The surface this binder covers is mostly helical, with some loop, and it sets a patch of methionine, isoleucine and leucine side chains beside a cluster of acidic ones. It belongs to the polyketide-8 synthase acyl carrier protein from Pseudonocardiaceae, and the binder is a nanobody. All the structures and binding outcomes here come from computation, not measurement.

Target sequence: MNALVAERSDEIKQLVCRVLEVDAEQVSETDLFIDDLEADSMKMIELLAHLEIEFDVEIDEDELARLVNLRGVYEVLSAALDA

Starting nanobody: QVQLVESGGGLVQPGGSLRLSCAASGFPFKYYVMNWYRQVPGQGLEWVTSISRYGRADYADSVKGRFTVSRDNPKSTVSLQMNSLKPEDTGVYYCMAQPLFDPGLQHWGQGTQVTVSS

Predicted starting complex, target first:
């Protein structure tokens, strides 16, 4: 995991939960955004946009398949920042 | 209201060129994969090309090296430059949009006719 992502991991979790309108205390790293937390495609697009703006990155199309839970967010951001 | 409107079709001789355009509205365009498909007379619908939100393009083998897809996210348009046209390229060309994260949701235009004939 990228050091910046690890340092800001709680901040990232709060951002994700705010966009998805879920309680951060009720969310695990492995809860699926769509199937478990009921995000639709528009919320997923909003999440992607917020992540790219906050971290000033462009997330590669090949990485979007991993953007399925909070752990995936950490991994995708780490890959984008390490590039 | 989601709309995709294709334009730029017409009649052209073999070896000629055309540039198709697709104007999009009613959805967050930069977060959609854009596609061109064609309906060839007597055949099914054929994928031609796709372009990602940041401009990475893939092409059907039958059009590689002759066709170039591009997009202009601020203007919500996607274009298809078609060079070295062959009679086999004759058909109705459709623009199709798919959102990220839900590829089964497809928006289709009504198509533009391309005819390649002597």
């Amino acid at each position: 995991m990228n050091a910046l992502v690890a340092e800001r991991s709680d901040e990232i979790k709060q951002l994700v939960c705010r966009v998805l309108e879920v309680d951060a205390e009720q969310v695990s790293e492995t809860d699926l955004f769509i199937d478990d937390l009921e995000a639709d495609s528009m919320k997923m697009i909003e999440l992607l946009a917020h992540l790219e703006i906050e971290f000033d990155v462009e997330i590669d199309e090949d990485e979007l398949a991993r953007l399925v839970n909070l752990r995936g967010v950490y991994e995708v951001l780490s890959a984008a920042l390490d590039a | 209201q989601v709309q995709l409107v294709e334009s730029g079709g017409g009649l052209v001789q073999p070896g000629g060129s055309l540039r198709l355009s697709c104007a999009a509205s009613g959805f967050p365009f930069k977060y959609y994969v854009m596609n061109w498909y064609r309906q060839v007379p007597g055949q099914g619908l054929e994928w031609v090309t796709s372009i990602s939100r940041y401009g990475r393009a893939d092409y059907a083998d039958s059009v590689k090296g002759r066709f170039t897809v591009s997009r202009d996210n601020p203007k919500s348009t996607v274009s298809l430059q078609m060079n070295s046209l062959k009679p086999e390229d004759t058909g109705v060309y459709y623009c199709m949009a798919q959102p990220l994260f839900d590829p089964g949701l497809q928006h289709w235009g009504q198509g533009t006719q391309v005819t390649v004939s002597s």

Residues are numbered sequentially along each chain, not by an antibody scheme. The starting design reaches the target with all three of its binding loops, CDR1, CDR2 and CDR3, and serves as the first running best.

Q: How does changing the binder's phenylalanine 101 to isoleucine alter the interaction?

A: The predicted interaction is diminished, so Phe101 stays. From CDR3, its ring lies against the target's Ser41, Met44, Ile45, Leu48 and Leu67, whereas isoleucine reaches only Met44 and Leu48. Other contacts shift both ways, including loss of the salt bridge from binder Arg56 to target Asp62. Isoleucine is hydrophobic too, but probably too small to cover this patch.

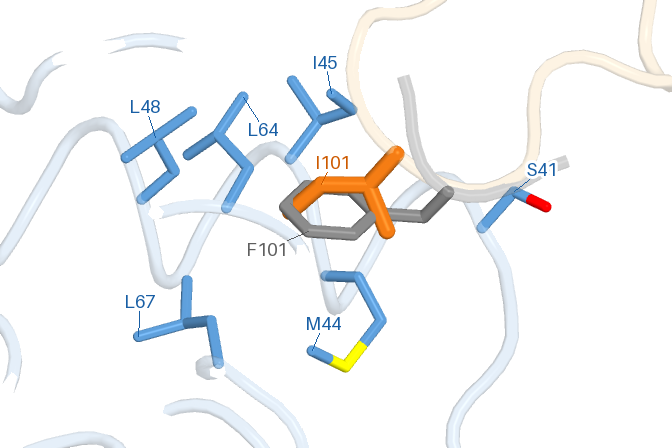
Phenylalanine 101 to isoleucine, with the old side chain in gray, the new one in orange, and target residues including Met44, Ile45 and Leu48 in blue. Here and below, any dashes link polar atoms that lie close in one sampled model; only those that persist from model to model count as bonds in the text.

Q: Which binds more tightly, the running best or a mutant taking serine 52 to threonine?

A: The mutant is predicted to, and it becomes the running best. Either side chain at this CDR2 position rests against target Glu61, and the binder's Pro28 now also meets target Met42. Threonine keeps the hydroxyl and adds a methyl group, which may steady the loop, though the contacts reveal little about the cause.

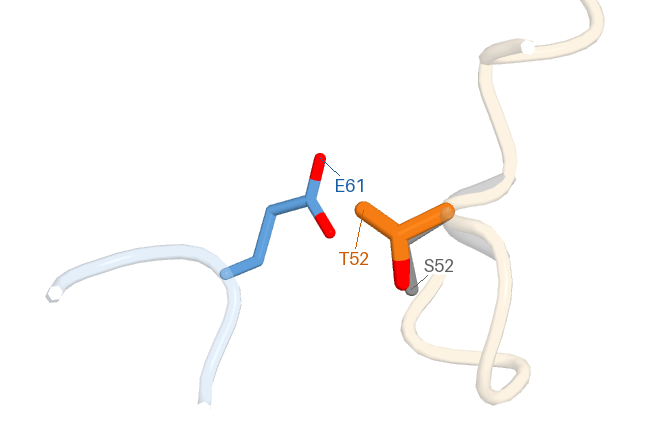
Serine 52 to threonine, beside target Glu61.

Q: Does arginine 53 to lysine improve complementarity with the target?

A: No, modelled binding worsens, and Arg53 is retained. This CDR2 arginine forms salt bridges with the target's Glu52 and Glu61, hydrogen bonds to the backbone of Ile59 and leans on Leu48. Lysine pairs with Glu52 and Glu58 but gives up the rest, and new polar contacts from its neighbors do not compensate. Charge alone seems insufficient: arginine's broad, flat tip can engage more partners at once.

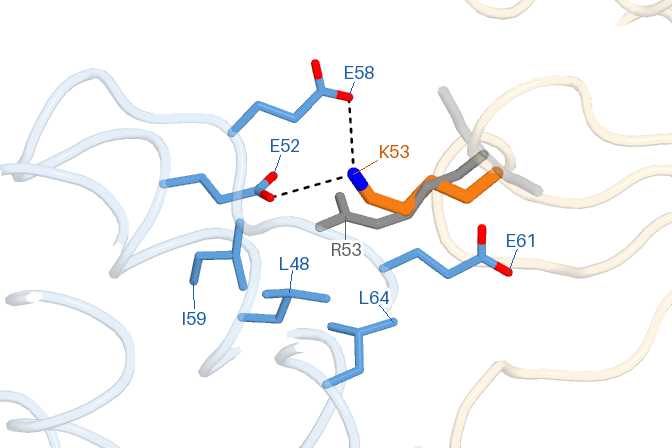
Arginine 53 to lysine, with target Leu48, Glu52, Glu58, Ile59 and Glu61.

Q: What is the call on proline 99 to glutamate: keep, cut or indifferent?

A: Keep; predicted binding improves greatly, making this the running best. Proline in CDR3 only grazes target Ile45. Glutamate settles against that residue and hydrogen bonds to Ser41, while binder Tyr31 loses contact with target Ala49. An acid may seem an odd match for an acidic target, but these partners are uncharged. The added reach probably helps, as may freeing the backbone from proline's ring.

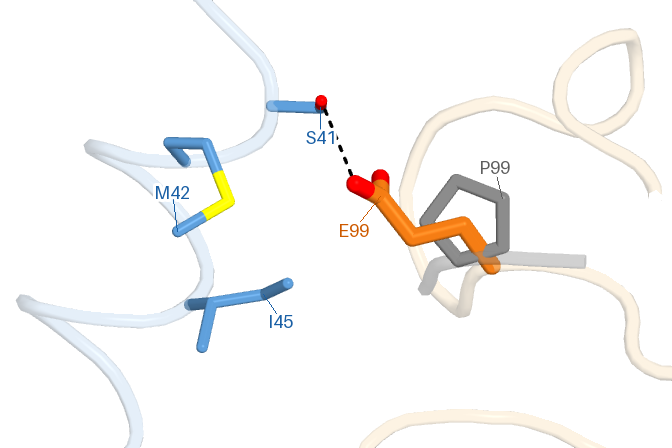
Proline 99 to glutamate, near target Ser41, Met42 and Ile45.

Q: Would tyrosine 31 to valine make the binder stick better?

A: No, it makes computed binding much worse, and the replacement is dropped. The CDR1 tyrosine covers the target's Ile45 and Leu48, while valine scarcely reaches Ile45. Binder Phe101 picks up target Leu64, but that apparently cannot offset leaving this face of the helix exposed.

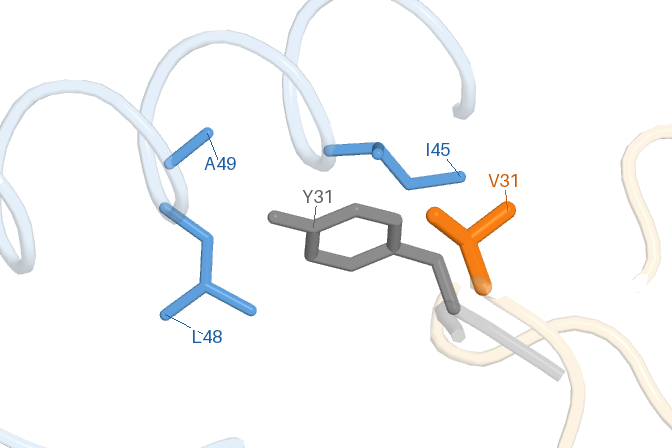
Tyrosine 31 to valine, facing target Ile45, Leu48 and Ala49.

Q: What happens to the interaction with phenylalanine 101 to tyrosine plus aspartate 102 to glutamine?

A: It is predicted to weaken sharply, so neither is kept. Tyr101 still meets the target's Ser41, Met44 and Ile45 but loses Leu48. Next along CDR3, Gln102 hydrogen bonds to Ser41, which aspartate only brushed. Tyrosine's hydroxyl may be unwelcome on a hydrophobic patch, but the two effects cannot be separated.

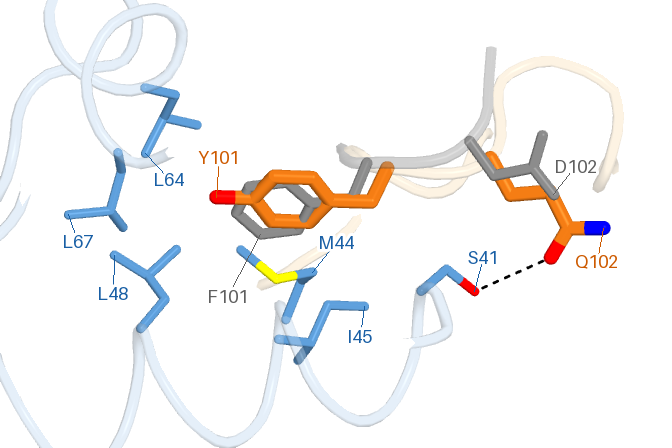
Phenylalanine 101 to tyrosine and aspartate 102 to glutamine, with target Ser41, Met44, Ile45 and Leu48.

Q: Compare valine 33 to threonine with the running best: which binds more tightly?

A: Neither; they look equivalent in the prediction, and the running best stands. Valine in CDR1 lies at the fringe of target Glu61, and the similarly shaped threonine makes no lasting contact. There seems to be little here to lose, and nothing is gained.

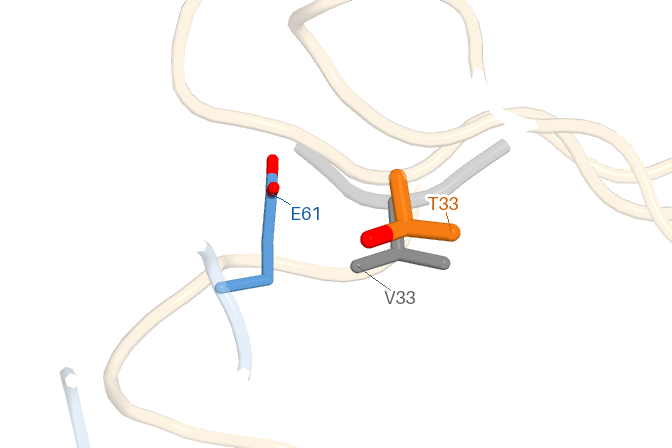
Valine 33 to threonine, near target Glu61.

Q: Does lysine 30 to leucine, together with valine 33 to threonine, improve the fit?

A: Yes, predicted binding improves, and both enter the running best. Thr33 now lies against target Glu61 and hydrogen bonds to it. In CDR2, Thr52 gains a hydrogen bond to target Asp60, and Tyr54 settles onto target Ile59 and Asp60. Since Thr33 alone made no difference, the replacement at 30 appears to matter, by itself or in combination. Neither lysine nor leucine holds a contact there, so its effect may be indirect, perhaps through the shape of CDR1.

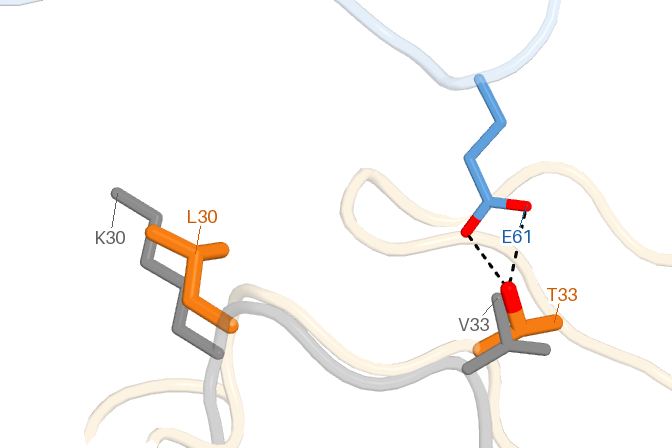
Valine 33 to threonine and lysine 30 to leucine, with target Glu61.

Q: Keep, cut or indifferent: tyrosine 54 to threonine with leucine 100 to aspartate?

A: Cut; modelled binding falls steeply. Tyr54 hydrogen bonds to target Glu52 and stretches along Glu58, Ile59 and Asp60, a loop that threonine merely skims. In CDR3, Leu100 touches target Glu61 and Leu64, but aspartate keeps only Leu64. Binder Thr52 also loses its bond to Asp60. Both the lost ring and a negative charge near Glu61 are plausible causes.

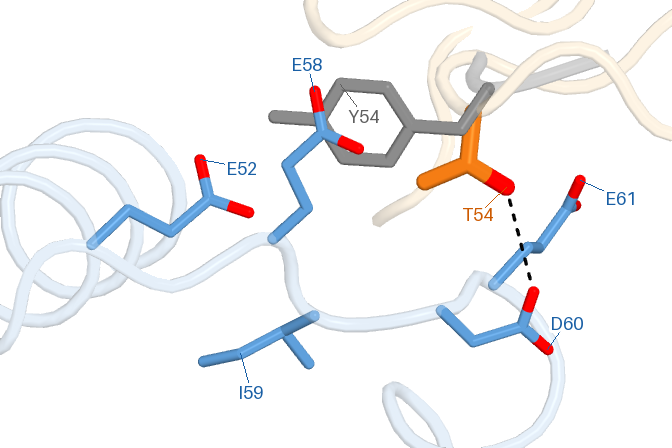
Tyrosine 54 to threonine, with target Glu52, Glu58, Ile59, Asp60 and Glu61.

Q: Does threonine 52 to arginine help the binder hold on?

A: No, predicted binding stays roughly where it was, and Thr52 remains. Arginine still rests on target Glu61 and trades the hydrogen bond to Asp60 for a salt bridge with Asp62. Meanwhile, binder Tyr54 slips off target Ile59 and Asp60. The gains and losses appear to cancel.

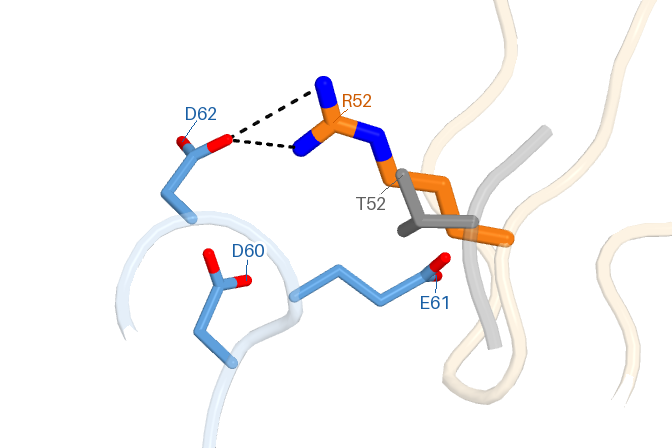
Threonine 52 to arginine, beside target Asp60, Glu61 and Asp62.

Q: How do tyrosine 54 to leucine and phenylalanine 101 to glutamine together alter the interaction?

A: The computed interaction is greatly diminished, and both are discarded. Tyr54 had lined the target's acidic loop and Phe101 its hydrophobic patch. The mutant cannot be placed reliably on the target, so its contacts are unknown. Removing a ring from each region may leave too little to anchor it, though neither replacement can be singled out.

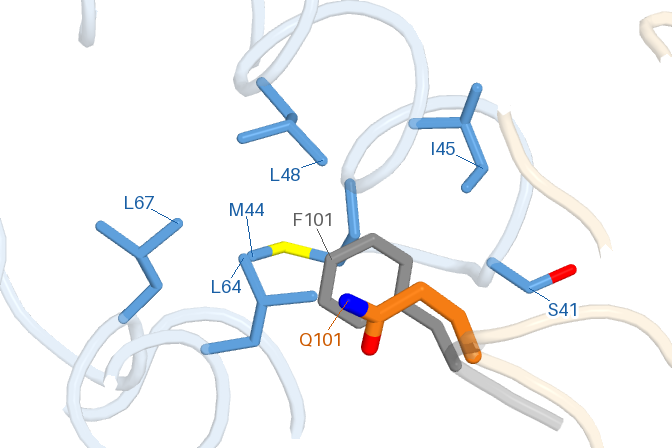
Phenylalanine 101 to glutamine, with target residues including Met44, Ile45, Leu48 and Leu64.

Q: Which is the tighter binder, the running best or the threonine 52 to asparagine mutant?

A: The running best, by a wide predicted margin, so it stays. Asparagine hydrogen bonds to target Glu61 instead of Asp60. Binder Thr33 loses its hold on Glu61, and Arg53 comes away from target Leu48. Asparagine may be competing for a partner already in use, disturbing its neighbors without supplying a salt bridge as arginine did.

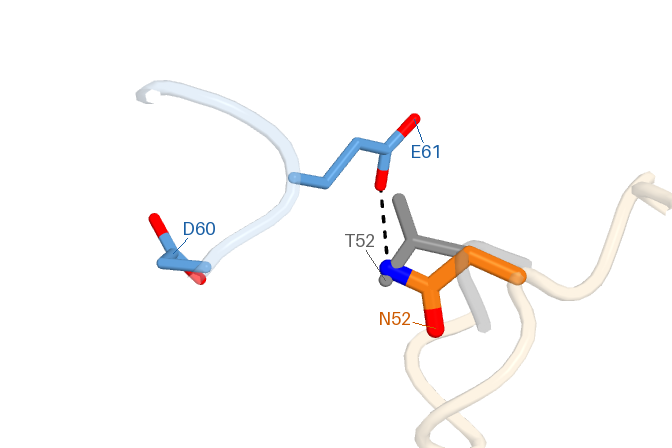
Threonine 52 to asparagine, beside target Asp60 and Glu61.

Q: Is complementarity improved by tyrosine 31 to histidine?

A: No, binding is expected to worsen, and Tyr31 is kept. Histidine maintains contact with target Ile45 but not Leu48. Taken with the larger drop for valine, this suggests that a ring helps and that it needs tyrosine's size to span both residues.

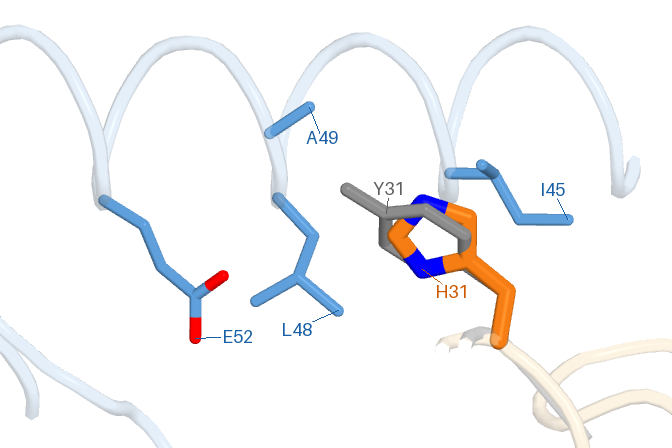
Tyrosine 31 to histidine, facing target Ile45, Leu48, Ala49 and Glu52.

Q: What is the verdict on threonine 33 to serine: keep, cut or indifferent?

A: Indifferent; predicted binding is flat, and Thr33 carries on. Serine only brushes target Glu61, giving up threonine's hydrogen bond and close contact. That bond evidently contributes little, a reminder that a contact visible in a model need not be important.

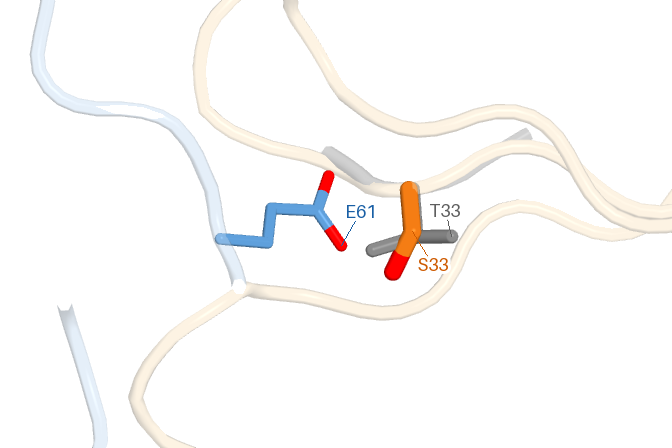
Threonine 33 to serine, near target Glu61.

Q: In the present running best, does phenylalanine 101 to isoleucine make the binder stick better?

A: No, it makes modelled binding much worse, and Phe101 stays. Isoleucine keeps the target's Ser41 and Met44 but loses Ile45, Leu48 and Leu64. Farther off, binder Thr52 loses its bond to target Asp60, and Tyr54 leaves Ile59. The ring may therefore help seat the whole binder as well as cover its own patch.

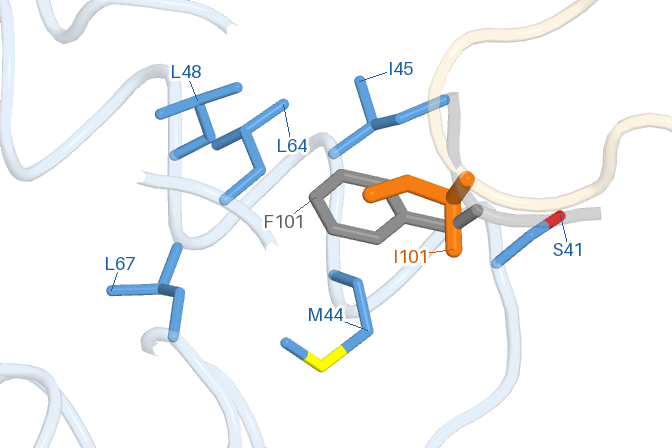
Phenylalanine 101 to isoleucine, with target Ser41, Met44, Ile45, Leu48 and Leu64.

Q: What do threonine 52 to tyrosine and phenylalanine 101 to threonine do to the interaction?

A: They greatly diminish it in the prediction, and neither is adopted. Tyr52 touches target Glu61 but lacks the bond to Asp60. Thr101 hydrogen bonds to the backbone of target Ser41 and meets Met44 and Ile45, yet misses Leu48 and Leu64. Lost hydrophobic coverage would fit the other results at 101, but Tyr52 may share the responsibility.

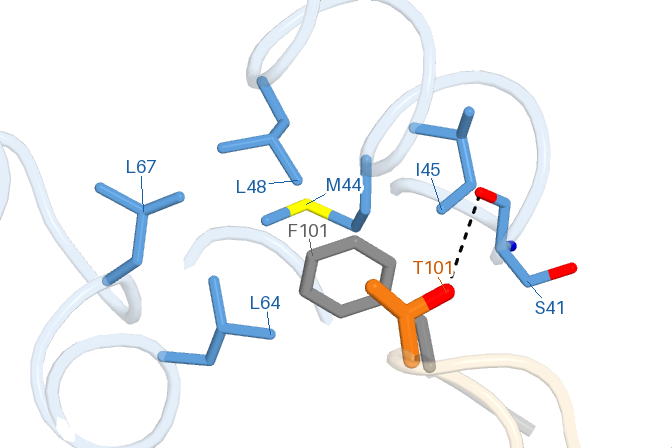
Phenylalanine 101 to threonine, with target Ser41, Met44, Ile45, Leu48 and Leu64.

The best design overall carries lysine 30 to leucine, valine 33 to threonine, serine 52 to threonine and proline 99 to glutamate. It is predicted to bind far better than the start, and its interface is modelled with confidence.

Final nanobody: QVQLVESGGGLVQPGGSLRLSCAASGFPFLYYTMNWYRQVPGQGLEWVTSITRYGRADYADSVKGRFTVSRDNPKSTVSLQMNSLKPEDTGVYYCMAQELFDPGLQHWGQGTQVTVSS

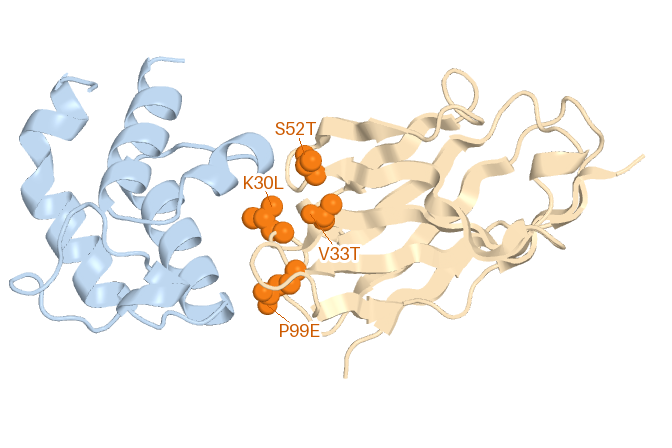
The whole final complex, with the target in pale blue, the binder in pale orange and side chains that differ from the start as orange spheres.

On the target's hydrophobic patch, around Met44, Ile45, Leu48 and Leu64, the predictions favor large rings: phenylalanine at binder position 101 and tyrosine at 31. At the patch's edge they strongly prefer glutamate to proline at 99, where it reaches target Ser41 and Ile45.

Along the acidic stretch, from target Glu52 to Asp62, they favor arginine over lysine at binder position 53 and threonine at 52, where arginine is also tolerated. Binder Tyr54 and Leu100 look worth preserving, though they were changed only alongside other residues, and Arg56 supplies an untested salt bridge to target Asp62. Leucine at 30 is favored in company with Thr33, while 33 itself accepts serine too.

The predictions argue against shrinking the rings at 31 and 101, placing asparagine at 52, and accepting a new hydrogen bond at the price of the contacts around it.